Target, a helix-hairpin-helix domain-containing protein from Veillonella: GKRNLESVLDHIDGIGPKRRKALWAHFNSLEAIKQASIDELAKVDSMNYKTAETLYNFFRMSKVVKQDVLQGNKM

Starting antibody Fv, heavy and light variable domains: VH: EVQLVESGGGLVQPGGSLRLSCAASGFTYSLYITHWVRQAPGKGLEWVASILNLDGETSYADSVKGRFTISADTSKNTAYLQMNSLRAEDTAVYYCARVPLKLIGTLLVLTNSEYWGQGTLVTVSS VL: DIQMTQSPSSLSASVGDRVTITCRASQSIGNLLAWYQQKPGKAPKLLIYSASTLQSGVPSRFSGSRSGTDFTLTISSLQPEDFATYYCQQFDLIPPFWTFGQGTKVEIK

The predicted pose of the binder on its target:
């Protein structure tokens, strides 16, 4: 839910608490944010095109891996 | 030297099945994505399926969903494409490709390296 | 549901010519675009990633650029080994996903 969104977005410069709140209010899920176009992200309050592009690139070029997956692979 | 070698292609009738293999040698990266890409005779490249070796996450093109299954056996450094309910339009050279990933803390990221095999021909004809 | 429209589908050129190939994305994709070269009977070879970054070992006569959703591959002075088919590709890591353009065949005039 919302806590998963906060932990994922901690890896992205320029996406602070105000932007995180606005993204959640607009999309209501991490999956919807991940699948959003740059244009859709840029429409969110407090977002601009550059920040929307940064967020879009992050979700398309990287994956946050949960710690239990990392520990299971090493165990 | 990294090499990817596809195998398992051949002539098969419509409705039949084939399993393609992509064996890697000299590939020492522990984290990567494997892709299958096909090219029908005289046509362009078409992505088919992908698998991420870390957690087994898969993706498929709409044209093959429900008929093809991608899988991997990391102990054999080999990926597979199980192709069922084959159709004439599945006739193509099938390439495998690998893109190494790296882990930075908990963040999995693409590298700029990419490796391709030379392809295996699948012909679906009566 | 991103579509990549590549143009032209083919062109004829002479050694030494400046060649440009364009690729248009159906929506904004940032810089998430690659260019590939493919010769007959061979696997595709990555030339450019992130719209404009040359892959290691690719000659400097190749360049890529972006204007909005329009992407351009340029060969500043065509060489005999550059006669090939060129593809643009949009990519995602999560889910792992590739989409190719239809290709542009560059033929000797």
């Amino acid at each position: 839910g919302k806590r998963n969104l906060e932990s994922v977005l901690d890896h992205i410069d320029g996406i602070g608490p105000k932007r995180r709140k606005a993204l959640w209010a607009h999309f209501n899920s991490l999956e919807a944010i991940k699948q959003a176009s740059i244009d859709e992200l840029a429409k969110v309050d407090s977002m601009n095109y550059k920040t929307a592009e940064t967020l879009y690139n992050f979700f398309r070029m990287s994956k946050v891996v949960k710690q239990d997956v990392l520990q299971g692979n090493k165990m | 030297e990294v090499q990817l070698v596809e195998s398992g292609g051949g002539l098969v009738q419509p409705g039949g099945s084939l399993r393609l293999s992509c064996a890697a040698s000299g590939f020492t990266y522990s984290l990567y994505i494997t892709h299958w890409v096909r090219q029908a005779p005289g046509k362009g490249l078409e992505w088919v399926a992908s698998i991420l070796n870390l957690d087994g996450e898969t993706s498929y093109a709409d044209s093959v969903k429900g008929r093809f299954t991608i899988s991997a056996d990391t102990s054999k450094n080999t990926a597979y494409l199980q192709m069922n309910s084959l159709r004439a339009e599945d006739t193509a050279v099938y390439y495998c490709a690998r893109v190494p990933l790296k882990l930075i803390g908990t963040l999995l990221v693409l590298t700029n390296s990419e490796y391709w095999g030379q392809g295996t021909l699948v012909t679906v004809s009566s | 549901d991103i579509q990549m429209t590549q143009s032209p589908s083919s062109l004829s050129a002479s050694v030494g010519d400046r060649v440009t190939i364009t690729c248009r994305a159906s929506q904004s994709i940032g810089n998430l675009l690659a260019w590939y070269q493919q010769k007959p009977g061979k696997a595709p070879k990555l030339l450019i990633y992130s719209a404009s970054t040359l892959q290691s070992g690719v000659p400097s006569r190749f360049s890529g650029s972006r204007s909005g959703t329009d992407f351009t591959l340029t060969i500043s002075s065509l060489q005999p080994e550059d006669f090939a088919t060129y593809y643009c590709q949009q990519f995602d890591l999560i889910p792992p996903f590739w989409t190719f353009g239809q290709g542009t065949k560059v033929e000797i005039k």

The site centered on target residues Tyr56 to Val65, where a helix ran into a short strand. The heavy CDR3 loop paired with that strand through backbone hydrogen bonds, while the light chain covered target Arg60 and Met61. Numbering is sequential along each chain. Every structure and outcome here was computed, not measured.

## Step 1

The mutations were aspartate in place of heavy Leu107 and light Leu93, tyrosine in place of heavy Leu108, and leucine in place of light Ile29. The three original leucines had lined target Phe58 and Arg60 to Val65; the isoleucine had only grazed the target. The modelled interface was plausibly far less stable afterward, and the starting design remained the parent sequence.

No reliable pose emerged. Burying two carboxylates may have been costly, but no mutation was isolated.

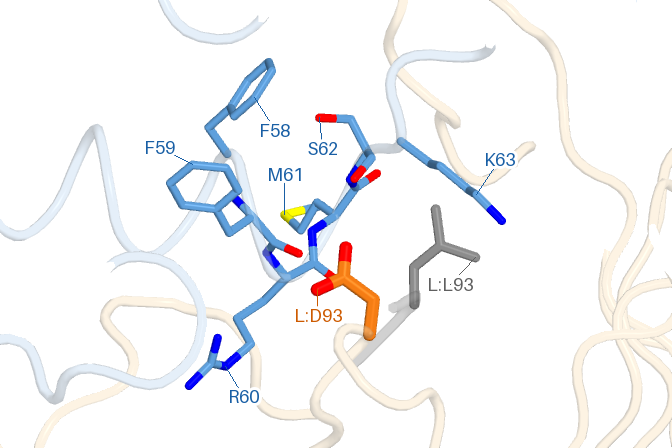
Aspartate in place of light Leu93, overlaid on the earlier pose near target Phe58 to Lys63, with the old side chain gray, the new orange and target residues blue. Only one of the repeated predictions is pictured each time, with dashes for its possible hydrogen bonds; a bond that most other predictions lack is treated as absent in the text.

## Step 2

Asparagine went in place of heavy Leu31, which had no steady contact, and arginine in place of heavy Thr106, whose backbone bonded to target Val65. The pair was predicted to be about neutral for binding and was dropped.

The arginine kept the backbone bond and reached target Ser7 and Leu70, while the asparagine grazed target Met75. These additions brought no evident gain.

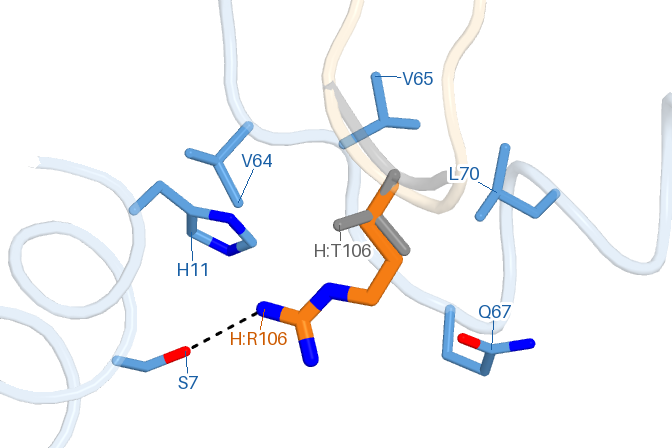
Arginine in place of heavy Thr106, with target Ser7, Val65 and Leu70.

## Step 3

Asparagine went in place of light Ile94, which had rested against target Lys63. The predicted binding outlook was strongly positive, and this became the parent sequence.

The asparagine still met Lys63, hydrogen-bonded to the backbone of target Phe59 and Ser62, and used its own backbone to bond to target Gln35. Heavy Leu52 and light Leu93 also settled against Lys63. The amide probably satisfied backbone groups that a hydrocarbon could not.

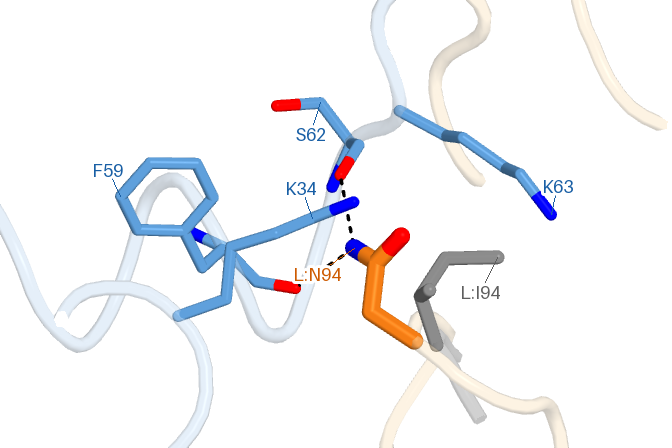
Asparagine in place of light Ile94, with target Phe59, Ser62 and Lys63.

## Step 4

Leucine went in place of light Ile29, which had grazed target Ile38 and Tyr56, and arginine in place of light Asp92, the salt-bridge partner of target Arg60. With these mutations, affinity was expected to fall sharply, so the parent sequence stayed.

The variant found no dependable pose. Repulsion between the arginines was a likely cause, although the leucine, also present in step 1, could not be cleared.

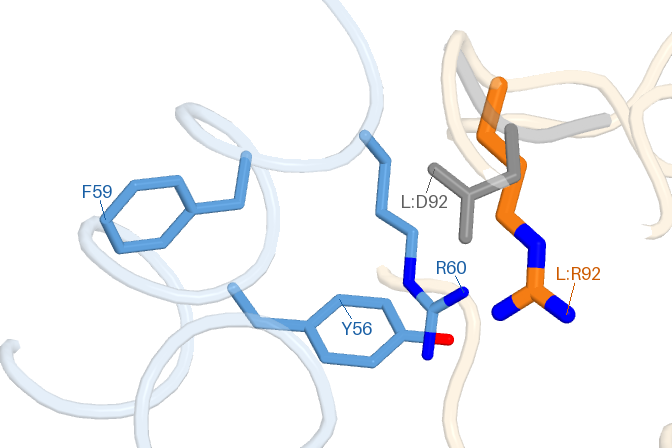
Arginine in place of light Asp92, overlaid on the earlier pose near target Arg60.

## Step 5

Glutamine went in place of light Leu32, which had nestled among target Tyr56, Asn57, Arg60 and Met61. The computed effect on affinity was severely detrimental, and the mutation was discarded.

No trustworthy pose remained. A polar amide presumably suited this largely nonpolar contact poorly.

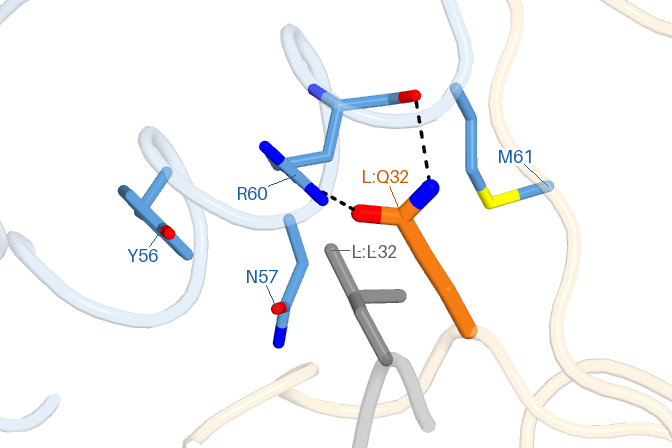
Glutamine in place of light Leu32, with target Tyr56, Asn57, Arg60 and Met61.

## Step 6

Arginine went in place of heavy Glu57, which had formed a salt bridge with target Lys63. Grafting it onto the parent sequence greatly loosened the predicted grip, and it was not kept.

The complex could not be placed with confidence, probably because an attraction had become a repulsion.

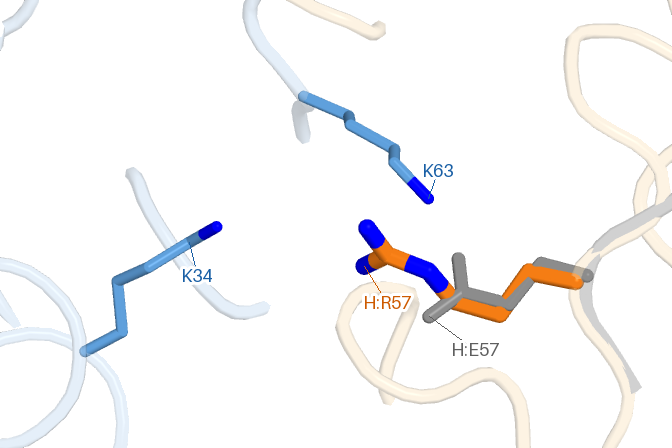
Arginine in place of heavy Glu57, overlaid on the earlier pose near target Lys34 and Lys63.

## Step 7

Histidine went in place of heavy Asn53, which had no lasting contact, and phenylalanine in place of heavy Leu108, which had lain across target Lys63 and Val65. The modelled interface was plausibly less stable, and the parent sequence stood.

The phenylalanine kept the backbone bond to Lys63 but packed against target Val65 and Val69. Some contacts appeared elsewhere, yet heavy Leu54 lost Val65 and light Asn94 lost target Gln35. The ring may have displaced its neighbors, though the histidine, still without contacts, was not tested separately.

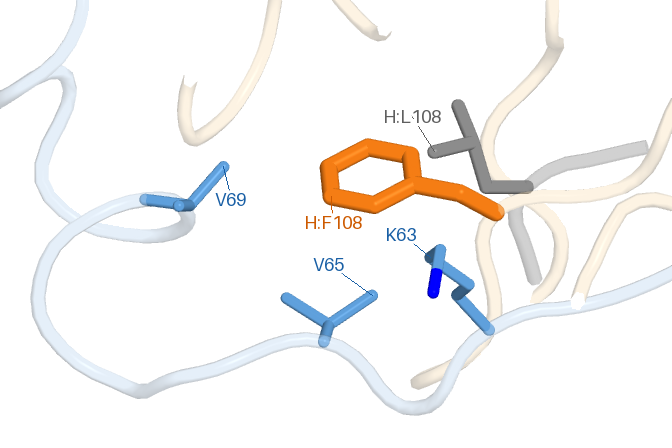
Phenylalanine in place of heavy Leu108, with target Lys63, Val65 and Val69.

## Step 8

Valine went in place of heavy Leu103, which had touched target Leu70, and isoleucine in place of light Leu32, which had met target Tyr56, Asn57, Arg60 and Met61. The pair was predicted to be favorable for binding and entered the parent sequence.

The valine kept Leu70, and the isoleucine kept every partner except Tyr56. Some packing was also lost elsewhere, so the contacts did not explain the gain.

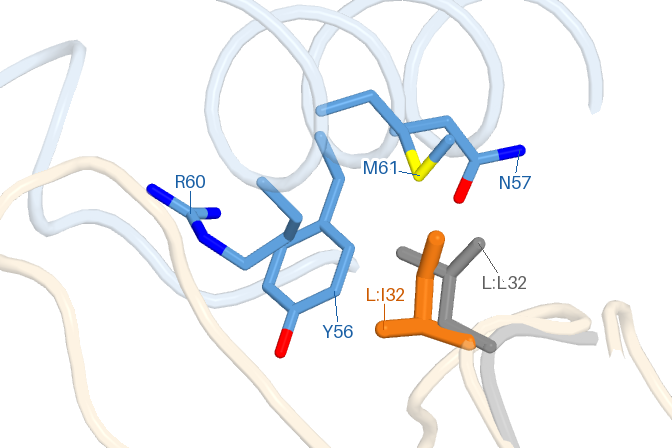
Isoleucine in place of light Leu32, with target Tyr56, Asn57, Arg60 and Met61.

## Step 9

Methionine went in place of heavy Thr34, which had no steady target contact. The computed binding outlook was likely neutral, and the parent sequence was retained.

The methionine did not engage the target either, which probably explained the result.

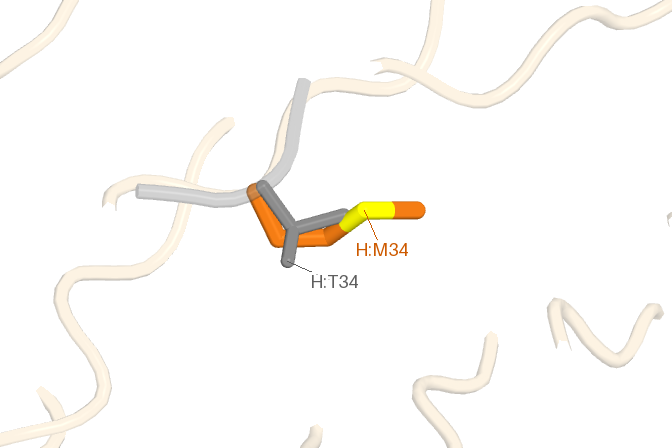
Methionine in place of heavy Thr34, with no target residue near enough to draw.

## Step 10

The heavy chain took valine in place of Pro100, which lacked contacts, and isoleucine in place of Val109, which had grazed target Met61 and Ser62. The light chain took tryptophan in place of Phe91, which had touched Met61, and isoleucine in place of Leu93, which had spanned target Arg60 to Lys63. With all four, affinity was expected to increase, and they joined the parent sequence.

The tryptophan kept Met61 and hydrogen-bonded to the Arg60 backbone, while light Ile93 kept its packing but lost a backbone bond to Arg60. Contacts at the two heavy positions were unchanged, and heavy Leu31 gained target Met75. The indole NH, a donor that phenylalanine lacks, may have helped, but the credit belonged to the group.

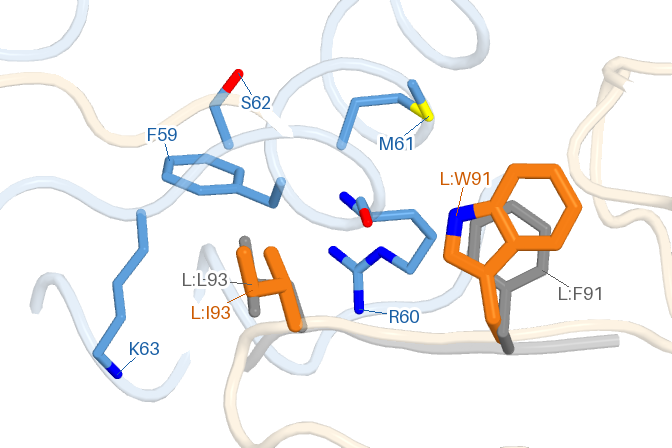
Isoleucine in place of light Leu93 and tryptophan in place of light Phe91, with target Phe59 to Lys63.

## Step 11

Aspartate went in place of heavy Leu31, which had leaned on target Met75. Essentially no effect on affinity was predicted, and the leucine stayed.

The Met75 contact vanished, while heavy Asp55 and light Asn94 gained contacts with target Lys63. Either these compensated or the lost contact mattered little.

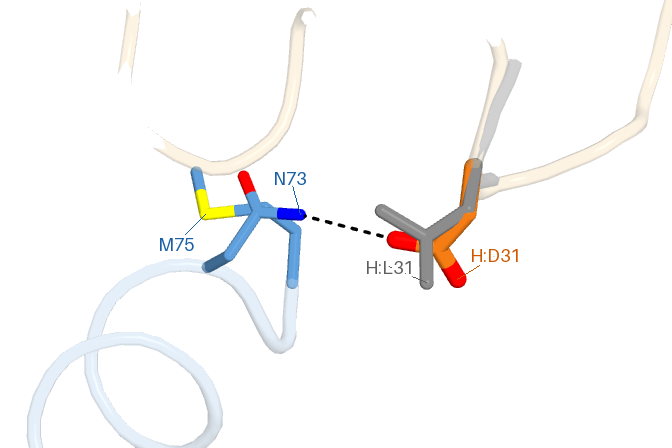
Aspartate in place of heavy Leu31, with target Asn73 and Met75.

## Step 12

The heavy chain took serine in place of Thr106, tyrosine in place of Leu108 and lysine in place of Leu110, residues whose backbones had bonded to target Val65, Lys63 and Met61, respectively. Leucine also went in place of light Ile32, which had touched target Asn57, Arg60 and Met61. Grafting these onto the parent sequence greatly weakened its modelled grip, and none was kept.

The backbone bonds survived, the serine reached target His11, and the leucine regained target Tyr56. However, the lysine lost the packing against Met61, light Trp91 lost its hydrogen bond, and heavy Leu54 lost Val65. Charge beside Met61 and bulk at heavy position 108 were both plausible causes.

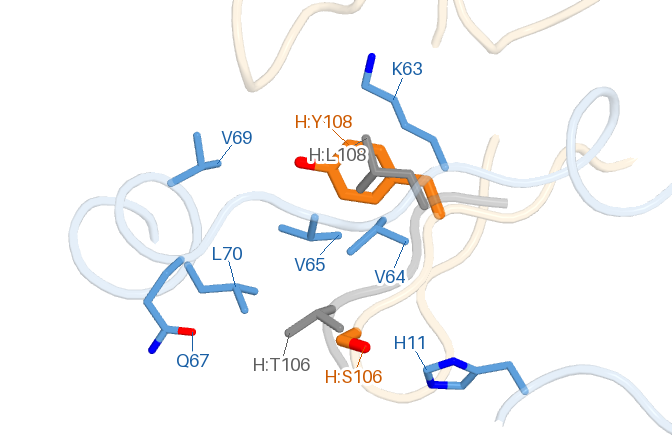
Tyrosine in place of heavy Leu108 and serine in place of heavy Thr106, with target His11, Lys63 and Val65.

## Step 13

Valine went in place of heavy Leu54, which had contacted target Val65, Val69, Asn73 and Met75. The predicted interface was plausibly as stable as before, and the parent sequence stood.

The valine held only Val69, while heavy Asp55 gained a salt bridge to target Lys63. This edge of the site seemed tolerant.

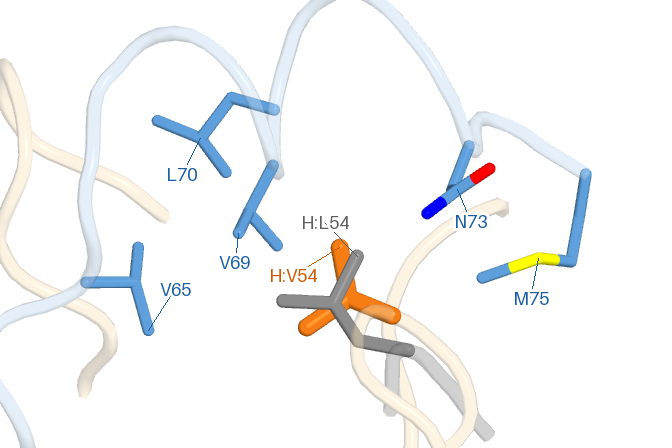
Valine in place of heavy Leu54, with target Val65, Val69, Asn73 and Met75.

## Step 14

Methionine was tried in place of heavy Thr34 on the current parent sequence, where the threonine still lacked contacts. It was computed to be about neutral for binding and was set aside.

As before, the longer side chain found no steady target partner.

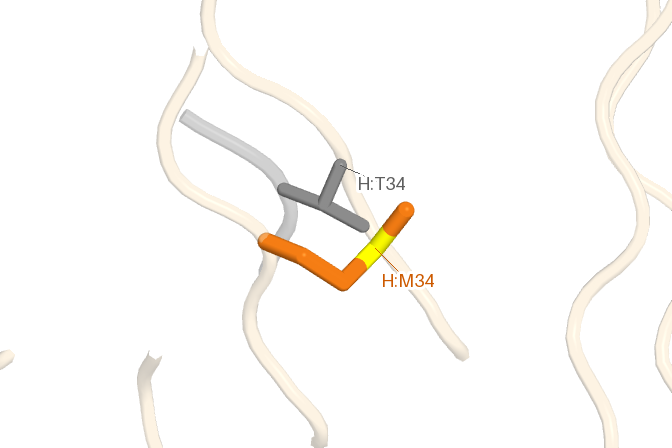
Methionine in place of heavy Thr34, with no target residue in drawing range.

## Step 15

Valine went in place of heavy Ile109, which had grazed target Met61 and Ser62. The light chain took serine in place of noncontacting Gln55, phenylalanine in place of Trp91 and asparagine in place of Asp92; the latter two residues had bonded to target Arg60. With these mutations, affinity was expected to drop steeply, and they were discarded.

Packing at light positions 91 and 92 persisted, but their hydrogen bond and salt bridge to Arg60 disappeared, and light Asn94 lost target Gln35. Losing the polar hold on Arg60 was the likeliest reason, consistent with step 4.

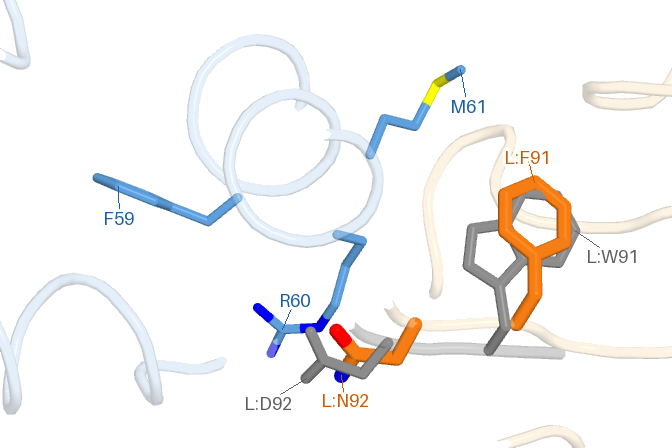
Phenylalanine in place of light Trp91 and asparagine in place of light Asp92, with target Phe59, Arg60 and Met61.

## Final design

The best design came from step 10: VH: EVQLVESGGGLVQPGGSLRLSCAASGFTYSLYITHWVRQAPGKGLEWVASILNLDGETSYADSVKGRFTISADTSKNTAYLQMNSLRAEDTAVYYCARVVLKVIGTLLILTNSEYWGQGTLVTVSS VL: DIQMTQSPSSLSASVGDRVTITCRASQSIGNILAWYQQKPGKAPKLLIYSASTLQSGVPSRFSGSRSGTDFTLTISSLQPEDFATYYCQQWDINPPFWTFGQGTKVEIK

It carried heavy Val100, Val103 and Ile109 with light Ile32, Trp91, Ile93 and Asn94. Its interface was confidently modelled, and it was predicted to bind far better than the start.

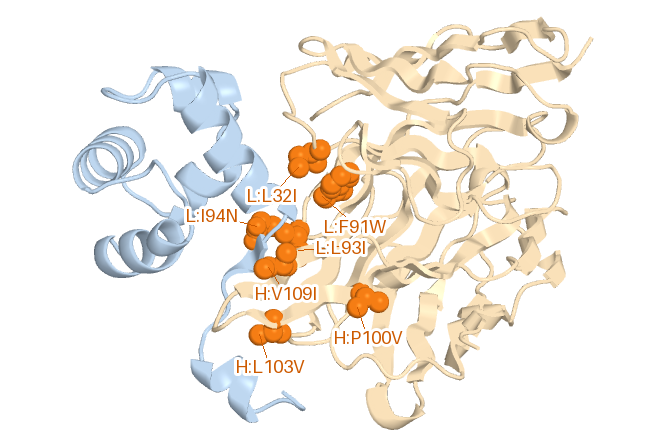
The final complex, target pale blue and binder pale orange, with side chains that differ from the start as orange spheres.

## What the target wanted

The predictions favored acidic partners for the target's basic residues: heavy Glu57 for Lys63 and, on evidence from combined mutations, light Asp92 for Arg60. The clearest single gain was light Asn94, an amide facing the target backbone. Around target Met61 they favored nonpolar side chains at light 32, 91 and 93 and heavy 110, while heavy Leu107 and Leu108 lined the paired strand. Heavy 31, 34 and 54 tolerated the changes tried.

The predictions argued against reversing or removing those acidic charges, and against glutamine at light 32. Aromatic rings at heavy 108 and charges at heavy 107, heavy 110 or light 93 also appeared only in poorer variants, though always alongside other mutations.